Designing a minibinder against an archaeal NFACT RNA-binding domain-containing protein

Target sequence: MANFRKFTTSSGKIVLGGKSAENNEKLIKQVNPEETVLHTKAPGSPFANLKGKATKKDIKEAAVFCARYSQDWRDNKKDMIVHYFKGKDIYKNKLMPTGTFGVRKFKEITVKKEDIEKFQGEQK

Starting binder: MYKKMEIIIYLKEGWQILIGVQTFEDDPDHVAMIIILPNKKTGEQQYTIFTEISKKKAKKIIEKILKKAEEKGFYYEIYKEN

Predicted complex (target, then binder):
Amino acid sequence: MANFRKFTTSSGKIVLGGKSAENNEKLIKQVNPEETVLHTKAPGSPFANLKGKATKKDIKEAAVFCARYSQDWRDNKKDMIVHYFKGKDIYKNKLMPTGTFGVRKFKEITVKKEDIEKFQGEQK
Amino acid sequence: MYKKMEIIIYLKEGWQILIGVQTFEDDPDHVAMIIILPNKKTGEQQYTIFTEISKKKAKKIIEKILKKAEEKGFYYEIYKEN
């Protein structure tokens, strides 16, 4: 059983986060086609999966969670761009090795440094 | 050795290819990499995420992309941060 980071949004939605390349692979396999997935624009991010139907507020909170555990945050502590996309827009062809994913289309959201700093962490 | 590298390849009509590479402190032989490239036919961008790839394989992929950019006469910039 995969051991994901877990966060609950203010509306009660679950966000799962990957901890490693192998863990991210397992996370992506359980994403439903209409669900939101997030990754920072910069490399070295967890994947995050917002379970269920996403509101704009849920996506912002999930983006803060995603950014908080990224290498770019660790290194820079600045406002960050987070990409988000639907599970159905993720693809993996036979030529892509483990840990490599294609995303057909995505949207972006800027996450403010202050919001990342205030983030209280994974589900208790 | 660098902590991160960014490459921007300038295509026609303002389109760009972006390549980002991030090293790991605990694993000197691997990097995380992202590649963002346009699909002009759809107006969408393809986003490829390598959560972990060997430095050797990442170098080969980057070299192939830059060689093709050079063959087509596209300008590119490389930024490294230590």

All structures and binding changes here come from computer predictions of each variant's interface, not from measurements.

Step 1. Computationally, the binder carrying E44T and F50S bound far less favorably than its parent, the starting design. In the binder's fourth strand, Glu44 had rested against target Lys105 and Phe50 against target Thr100. The variant could not be placed reliably on the target. Serine offers little of a phenyl ring's packing surface, which may explain this, but the swaps were not separated. Both were dropped.

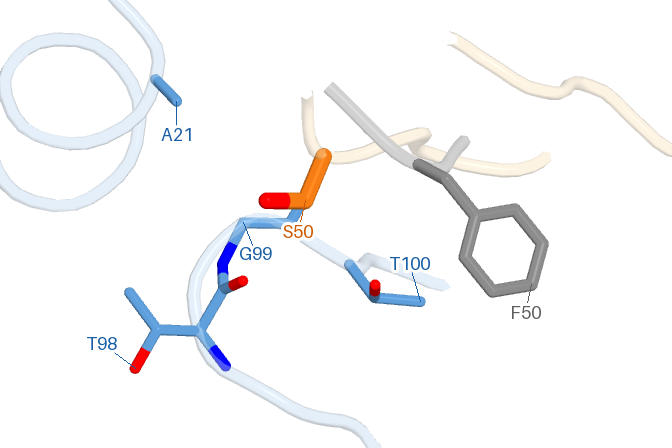
F50S laid onto the parent's pose near target Gly99 and Thr100, with the old side chain gray, the new one orange and target residues blue. The close-ups each come from a single predicted structure, whose polar contacts are dashed; the description keeps to bonds found in a majority of the models.

Step 2. For Q22N with T48I, the prediction was a large improvement over the parent. In the binder's second strand, Asn22 kept glutamine's packing against target Pro43 and Gln71 and added a hydrogen bond to the Pro43 backbone, perhaps because the shorter amide sat at a better distance. Binder Thr23 also gained a backbone hydrogen bond to target Gln71, and binder Tyr47 bonded to the backbone of target Lys41. Ile48, like threonine, only grazed target residues 100 to 102, so its share is unclear. This became the parent.

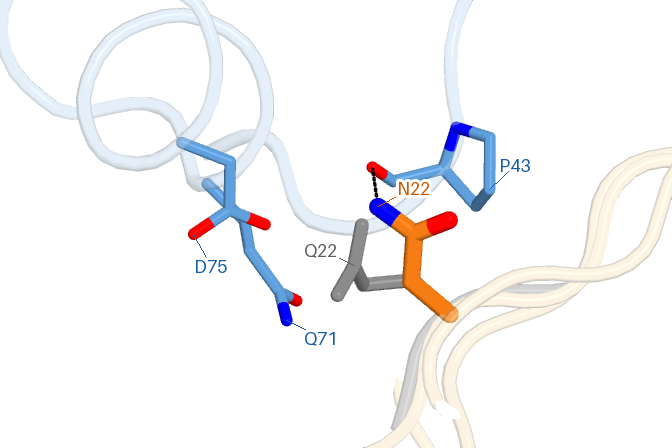
Q22N with target Pro43, Gln71 and Asp75.

Step 3. When K3E and I36G were made, predicted binding went down sharply. Binder Lys3, in the first strand, had formed a salt bridge with target Asp75, while Ile36, in the third, had leaned on target Lys41. No dependable pose emerged. Glutamate could repel the aspartate, and glycine both removes packing and tends to destabilize strands, so either swap might have been responsible. Neither was kept.

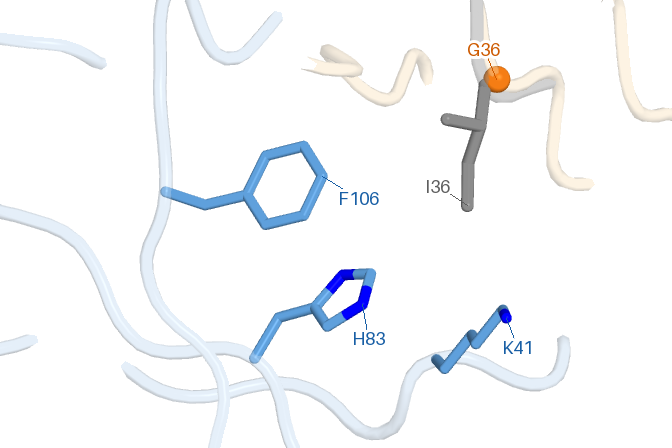
I36G laid onto the parent's pose beside target Lys41, His83 and Phe106.

Step 4. The Y47H variant was predicted to bind about as well as the parent. Binder Tyr47, in the fourth strand, had hydrogen bonded to target His39 and the backbones of Thr40 and Lys41. Histidine traded those bonds for one to target His83, while keeping the packing on His83, Phe85, Val103 and Phe106 and the backbone pairing with Val103. Binder Ile36 and Gln46 also settled against target Phe106 and Arg104, respectively. Tyrosine's hydroxyl thus seemed dispensable, but the parent stayed.

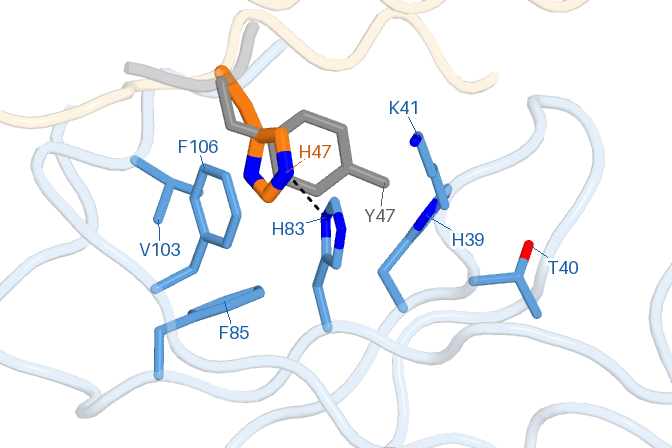
Y47H among target His39, Thr40, Lys41, His83, Phe85, Val103 and Phe106.

Step 5. The V21R and Y47W variant showed poorer predicted binding. Binder Val21, in the second strand, had only brushed target Pro43. Arginine reached target Gln71 and formed a salt bridge with Asp75, but also came close to the positive Arg74. Trp47 kept the backbone pairing with target Val103 but lost tyrosine's side-chain hydrogen bonds and its packing on Phe85. Binder Asn22 lost its hold on target Pro43, despite new contacts nearby. The larger side chains may have shifted the fit, and both were discarded.

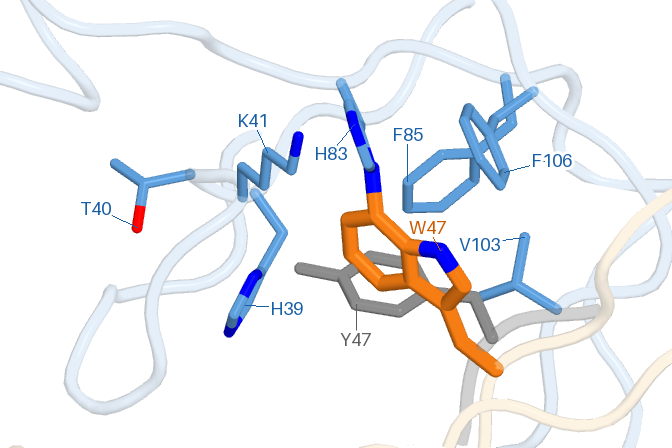
Y47W with target His39, Lys41, His83, Phe85, Val103 and Phe106.

Step 6. After I49S, the binder was predicted to hold the target far more loosely than the parent did. Binder Ile49 had packed against target His39 and Phe47 while its backbone paired with Phe101. With serine, the model found no trustworthy arrangement. A branched hydrophobic side chain probably both covers those rings and steadies the fourth strand, jobs for which a small polar one is poorly suited. Ile49 stayed.

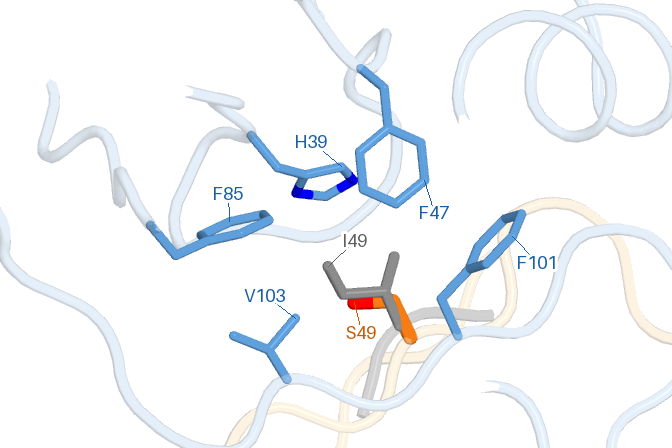
I49S laid onto the parent's pose near target His39, Phe47 and Phe101.

Step 7. In the calculations, the binder carrying A32L and I34V compared very unfavorably with the parent. Ala32 and Ile34 lay side by side on the binder's third strand, both against target Pro43, and the variant had no reliable pose. Leucine might have crowded the proline, or valine might have covered too little of it; this step alone could not tell which. The parent was unchanged.

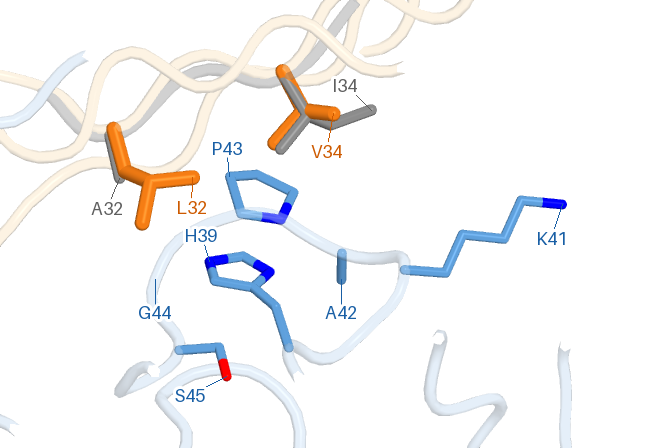
A32L and I34V laid onto the parent's pose at target Ala42, Pro43 and Gly44.

Step 8. For N22Y, E44Q and Q45H together, the predicted result was much weaker binding. Binder Asn22 had hydrogen bonded to the backbone of target Pro43, while binder Glu44 and Gln45 had packed on target Lys105 and Phe106. The variant's placement was too uncertain to read contacts from. A bulky tyrosine where a short amide had fitted is one plausible cause, and losing the negative charge beside Lys105 is another. All three swaps were dropped.

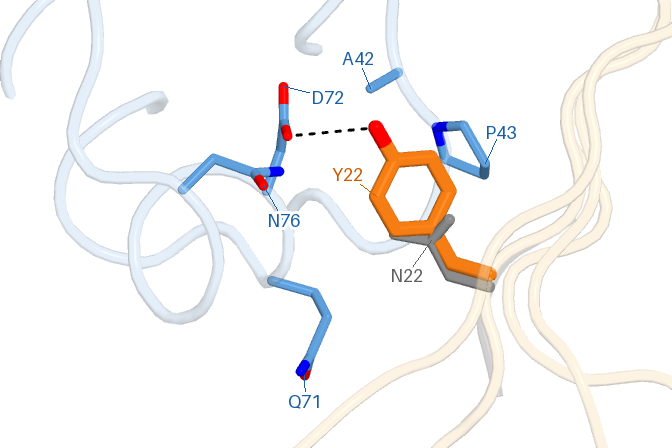
N22Y near target Pro43, Gln71 and Asp72.

Step 9. With E44P, Q46H and E52D, predicted binding fell steeply. Binder Pro44 lost glutamate's contact with target Lys105, and binder Tyr47 lost its bond to the backbone of target Lys41. Yet binder His46 gained a hydrogen bond and packing with target Tyr91, and Asp52, in the loop after the fourth strand, settled on target Ala21. The contacts hardly explain so large a drop, though proline may have distorted the strand. The variant was set aside.

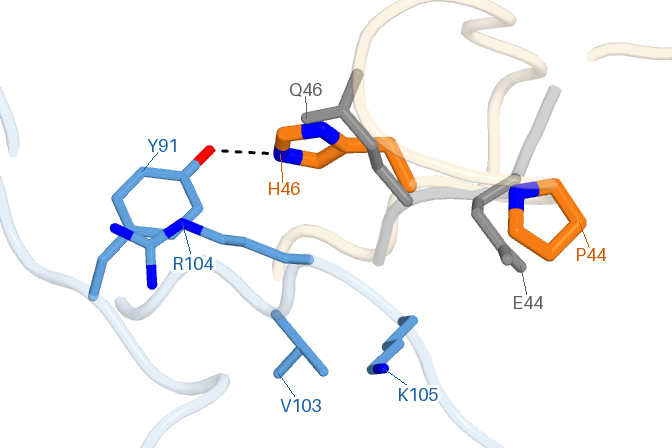
Q46H and E44P with target Tyr91, Val103, Arg104 and Lys105.

Step 10. The A32G and T51N variant was expected to bind less avidly than the parent. Without alanine's methyl group, binder Gly32 scarcely reached target Pro43. In the binder's loop, Asn51 kept the backbone pairing with target Gly99, touched Ala21 and hydrogen bonded to Asn24, but gave up threonine's additional bond to Gly99 and its packing on Phe47. Binder Asn22 also slipped off target Gln71. A looser fit at either site could explain the decline, and neither swap was kept.

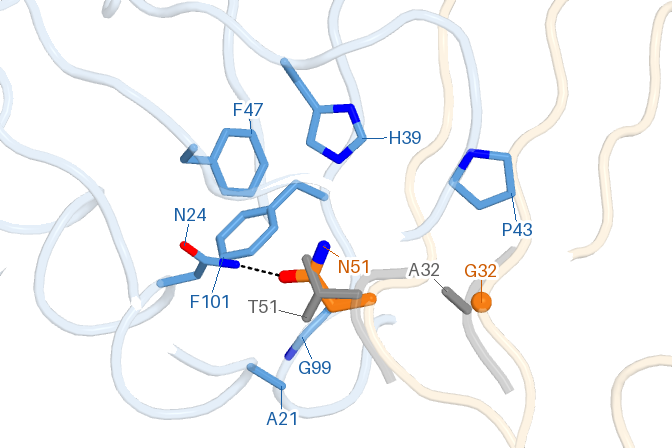
T51N and A32G with target Ala21, Asn24, Pro43, Phe47 and Gly99.

Step 11. The variant with E13D, Q45N and Q46E showed better predicted binding. Binder Gln46 had been only marginally in contact, whereas Glu46 hydrogen bonded to target Tyr91 and packed on Arg104, whose positive charge should suit a carboxylate. Binder Asn45 stayed on target Phe106, and binder Ile48 now reached target Met96. Loop residue 13 of the binder had no lasting contact either way. Glu46 is a plausible contributor, but it was not isolated. All three swaps entered the new parent.

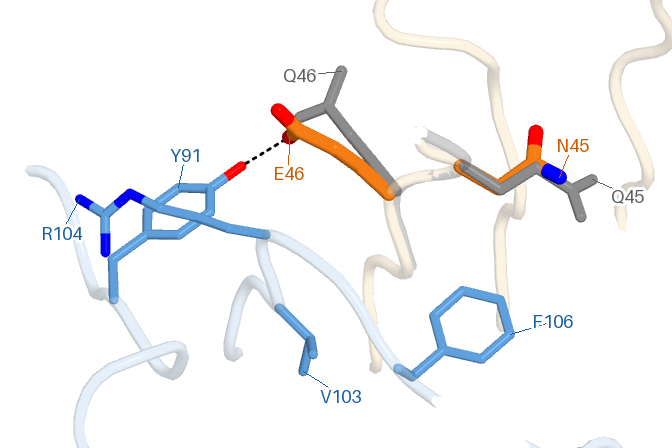
Q46E and Q45N with target Tyr91, Val103, Arg104 and Phe106.

Step 12. After I36L and E81M, the modelled binder held on more loosely than the parent. Binder Leu36 packed on target Phe106 instead of Lys41. In the binder's fifth strand, Met81 lost glutamate's faint contact with target Asn76. Leucine branches farther from the backbone than isoleucine, which may have suited this strand and the Lys41 contact less well, though the blame could be shared. The parent stayed.

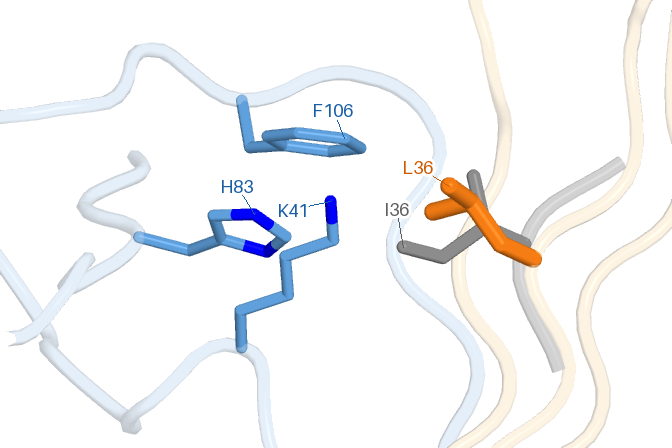
I36L beside target Lys41, His83 and Phe106.

Step 13. Computationally, the binder carrying E81K bound comparably to the parent. Binder Lys81 just skimmed target Asn76, as glutamate had. Tolerance of a charge reversal suggested that this position mattered little, and pointed indirectly to I36L as the costlier swap in step 12. Glu81 was retained.

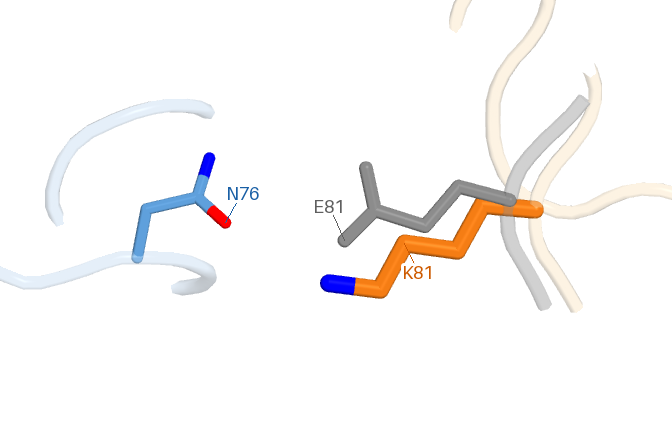
E81K near target Asn76.

Step 14. For A32M alone, the prediction was a large loss of binding. Binder Ala32 had sat against target Pro43, and with methionine no convincing pose was found. Together with the leucine and glycine variants, this suggested a snug space that a methyl group fills and longer side chains overfill. Ala32 stayed.

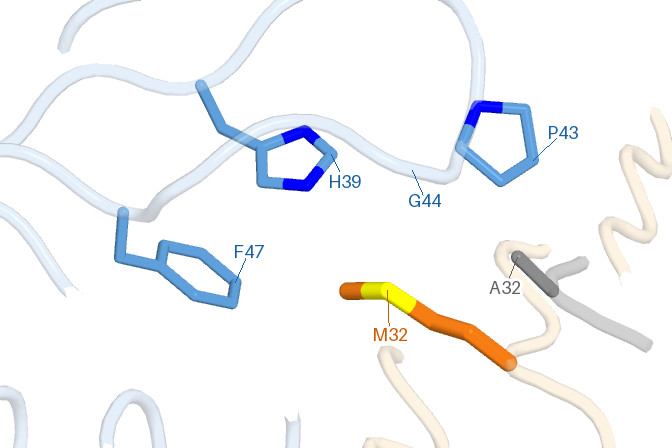
A32M near target His39, Pro43, Gly44 and Phe47.

Step 15. When F50Q was made, predicted binding dropped a long way. Binder Phe50 had lain against target Thr100, and the glutamine variant could not be positioned with any certainty. This swap came alone and echoed the serine variant in step 1. The ring probably supplies nonpolar packing, against the target or within the binder, that these polar side chains cannot replace. Phe50 stayed.

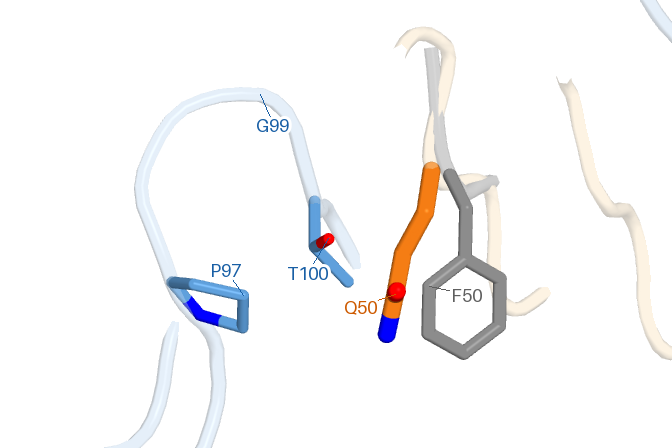
F50Q laid onto the parent's pose by target Pro97, Gly99 and Thr100.

Step 16. The Y47A variant was predicted to bind more avidly than the parent. Binder Ala47 lost all of tyrosine's side-chain hydrogen bonds and most of its packing, keeping the backbone pairing with target Val103 and contact with Phe106. Elsewhere, binder Ile34 reached target His39, Ile36 reached Phe106, and Thr51 bonded to Asn24. Contacts from binder Glu46 to target Tyr91, Ile48 to Met96 and Thr51 to Phe47 disappeared. Removing the ring may have let the third strand seat better, which would fit histidine being neutral and the tryptophan variant faring worse. This became the parent.

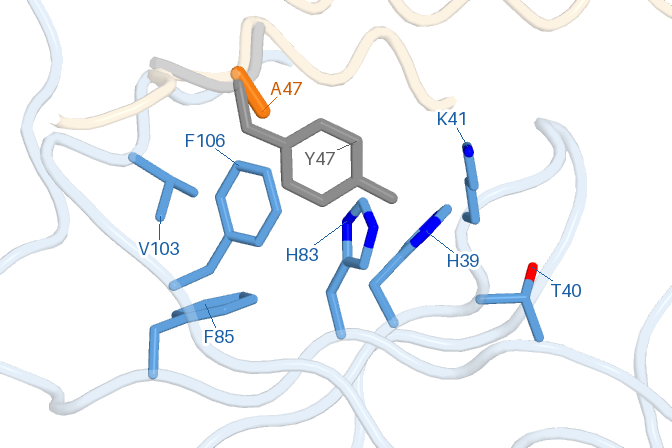
Y47A with target His39, Lys41, His83, Phe85, Val103 and Phe106.

Step 17. The M5I, I34V and E46Q variant showed essentially unchanged predicted binding. Binder Val34 kept target Pro43 but no longer packed on His39 or Ala42. Binder Gln46 rested on target Arg104 as glutamate had, and binder residue 5, in the first strand, made no stable contact before or after. Barring compensation among the swaps, the charge at 46 was unnecessary in this parent, and A32L was the likelier problem in step 7. The parent stayed.

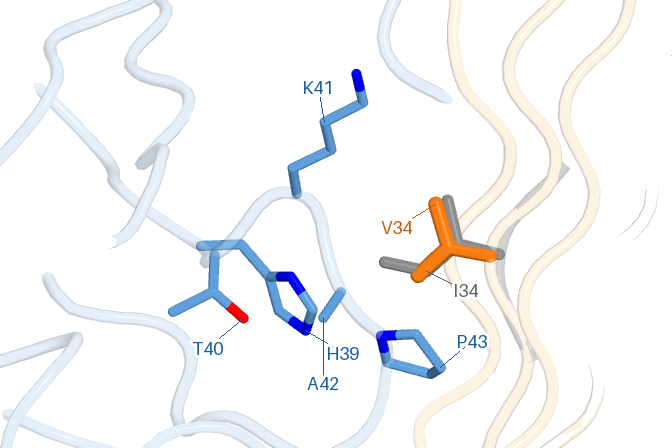
I34V near target His39, Ala42 and Pro43.

The best design was the one from step 16, carrying E13D, Q22N, Q45N, Q46E, Y47A and T48I. It had a confidently modelled interface and was predicted to bind far better than the starting design.

Final binder: MYKKMEIIIYLKDGWQILIGVNTFEDDPDHVAMIIILPNKKTGENEAIIFTEISKKKAKKIIEKILKKAEEKGFYYEIYKEN

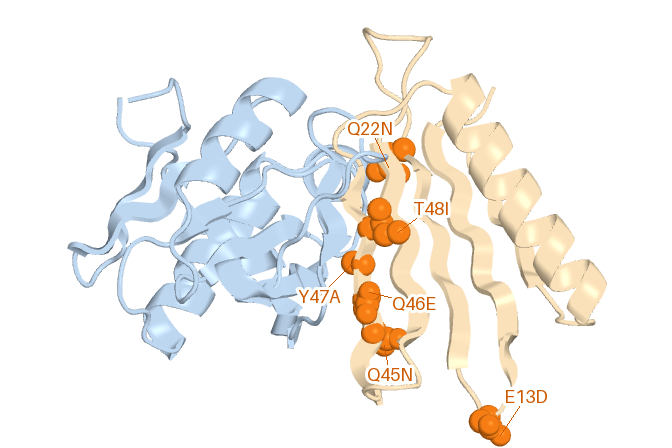
The final complex, with the target pale blue, the binder pale orange and side chains that differ from the start as orange spheres.

The predictions favored a binder whose fourth strand and following loop paired backbone to backbone with target Val103, Phe101 and Gly99, through binder positions 47, 49 and 51. Along that stretch they favored alanine over a ring at 47, hydrophobic isoleucine at 49 against target His39 and Phe47, and phenylalanine at 50 against Thr100. Serine at 49 and glutamine at 50 were each very costly. Thr51 and Glu44 are sensible to keep, although they were only changed alongside other residues.

Target Pro43 was the other anchor. There the predictions favored alanine at binder position 32, a branched hydrophobic residue at 34, and a short amide at 22 that could reach the proline's backbone. Isoleucine looked preferable at binder position 36, by target Lys41 and Phe106, and lysines at 3 and 4 complemented target Asp75 and Asp72. Binder positions 5, 13 and 81 seemed to matter little. The main things to avoid were crowding Pro43, replacing the hydrophobic residues at 49 and 50 with polar ones, and assuming that the side chain with the most contacts is the best one for its position.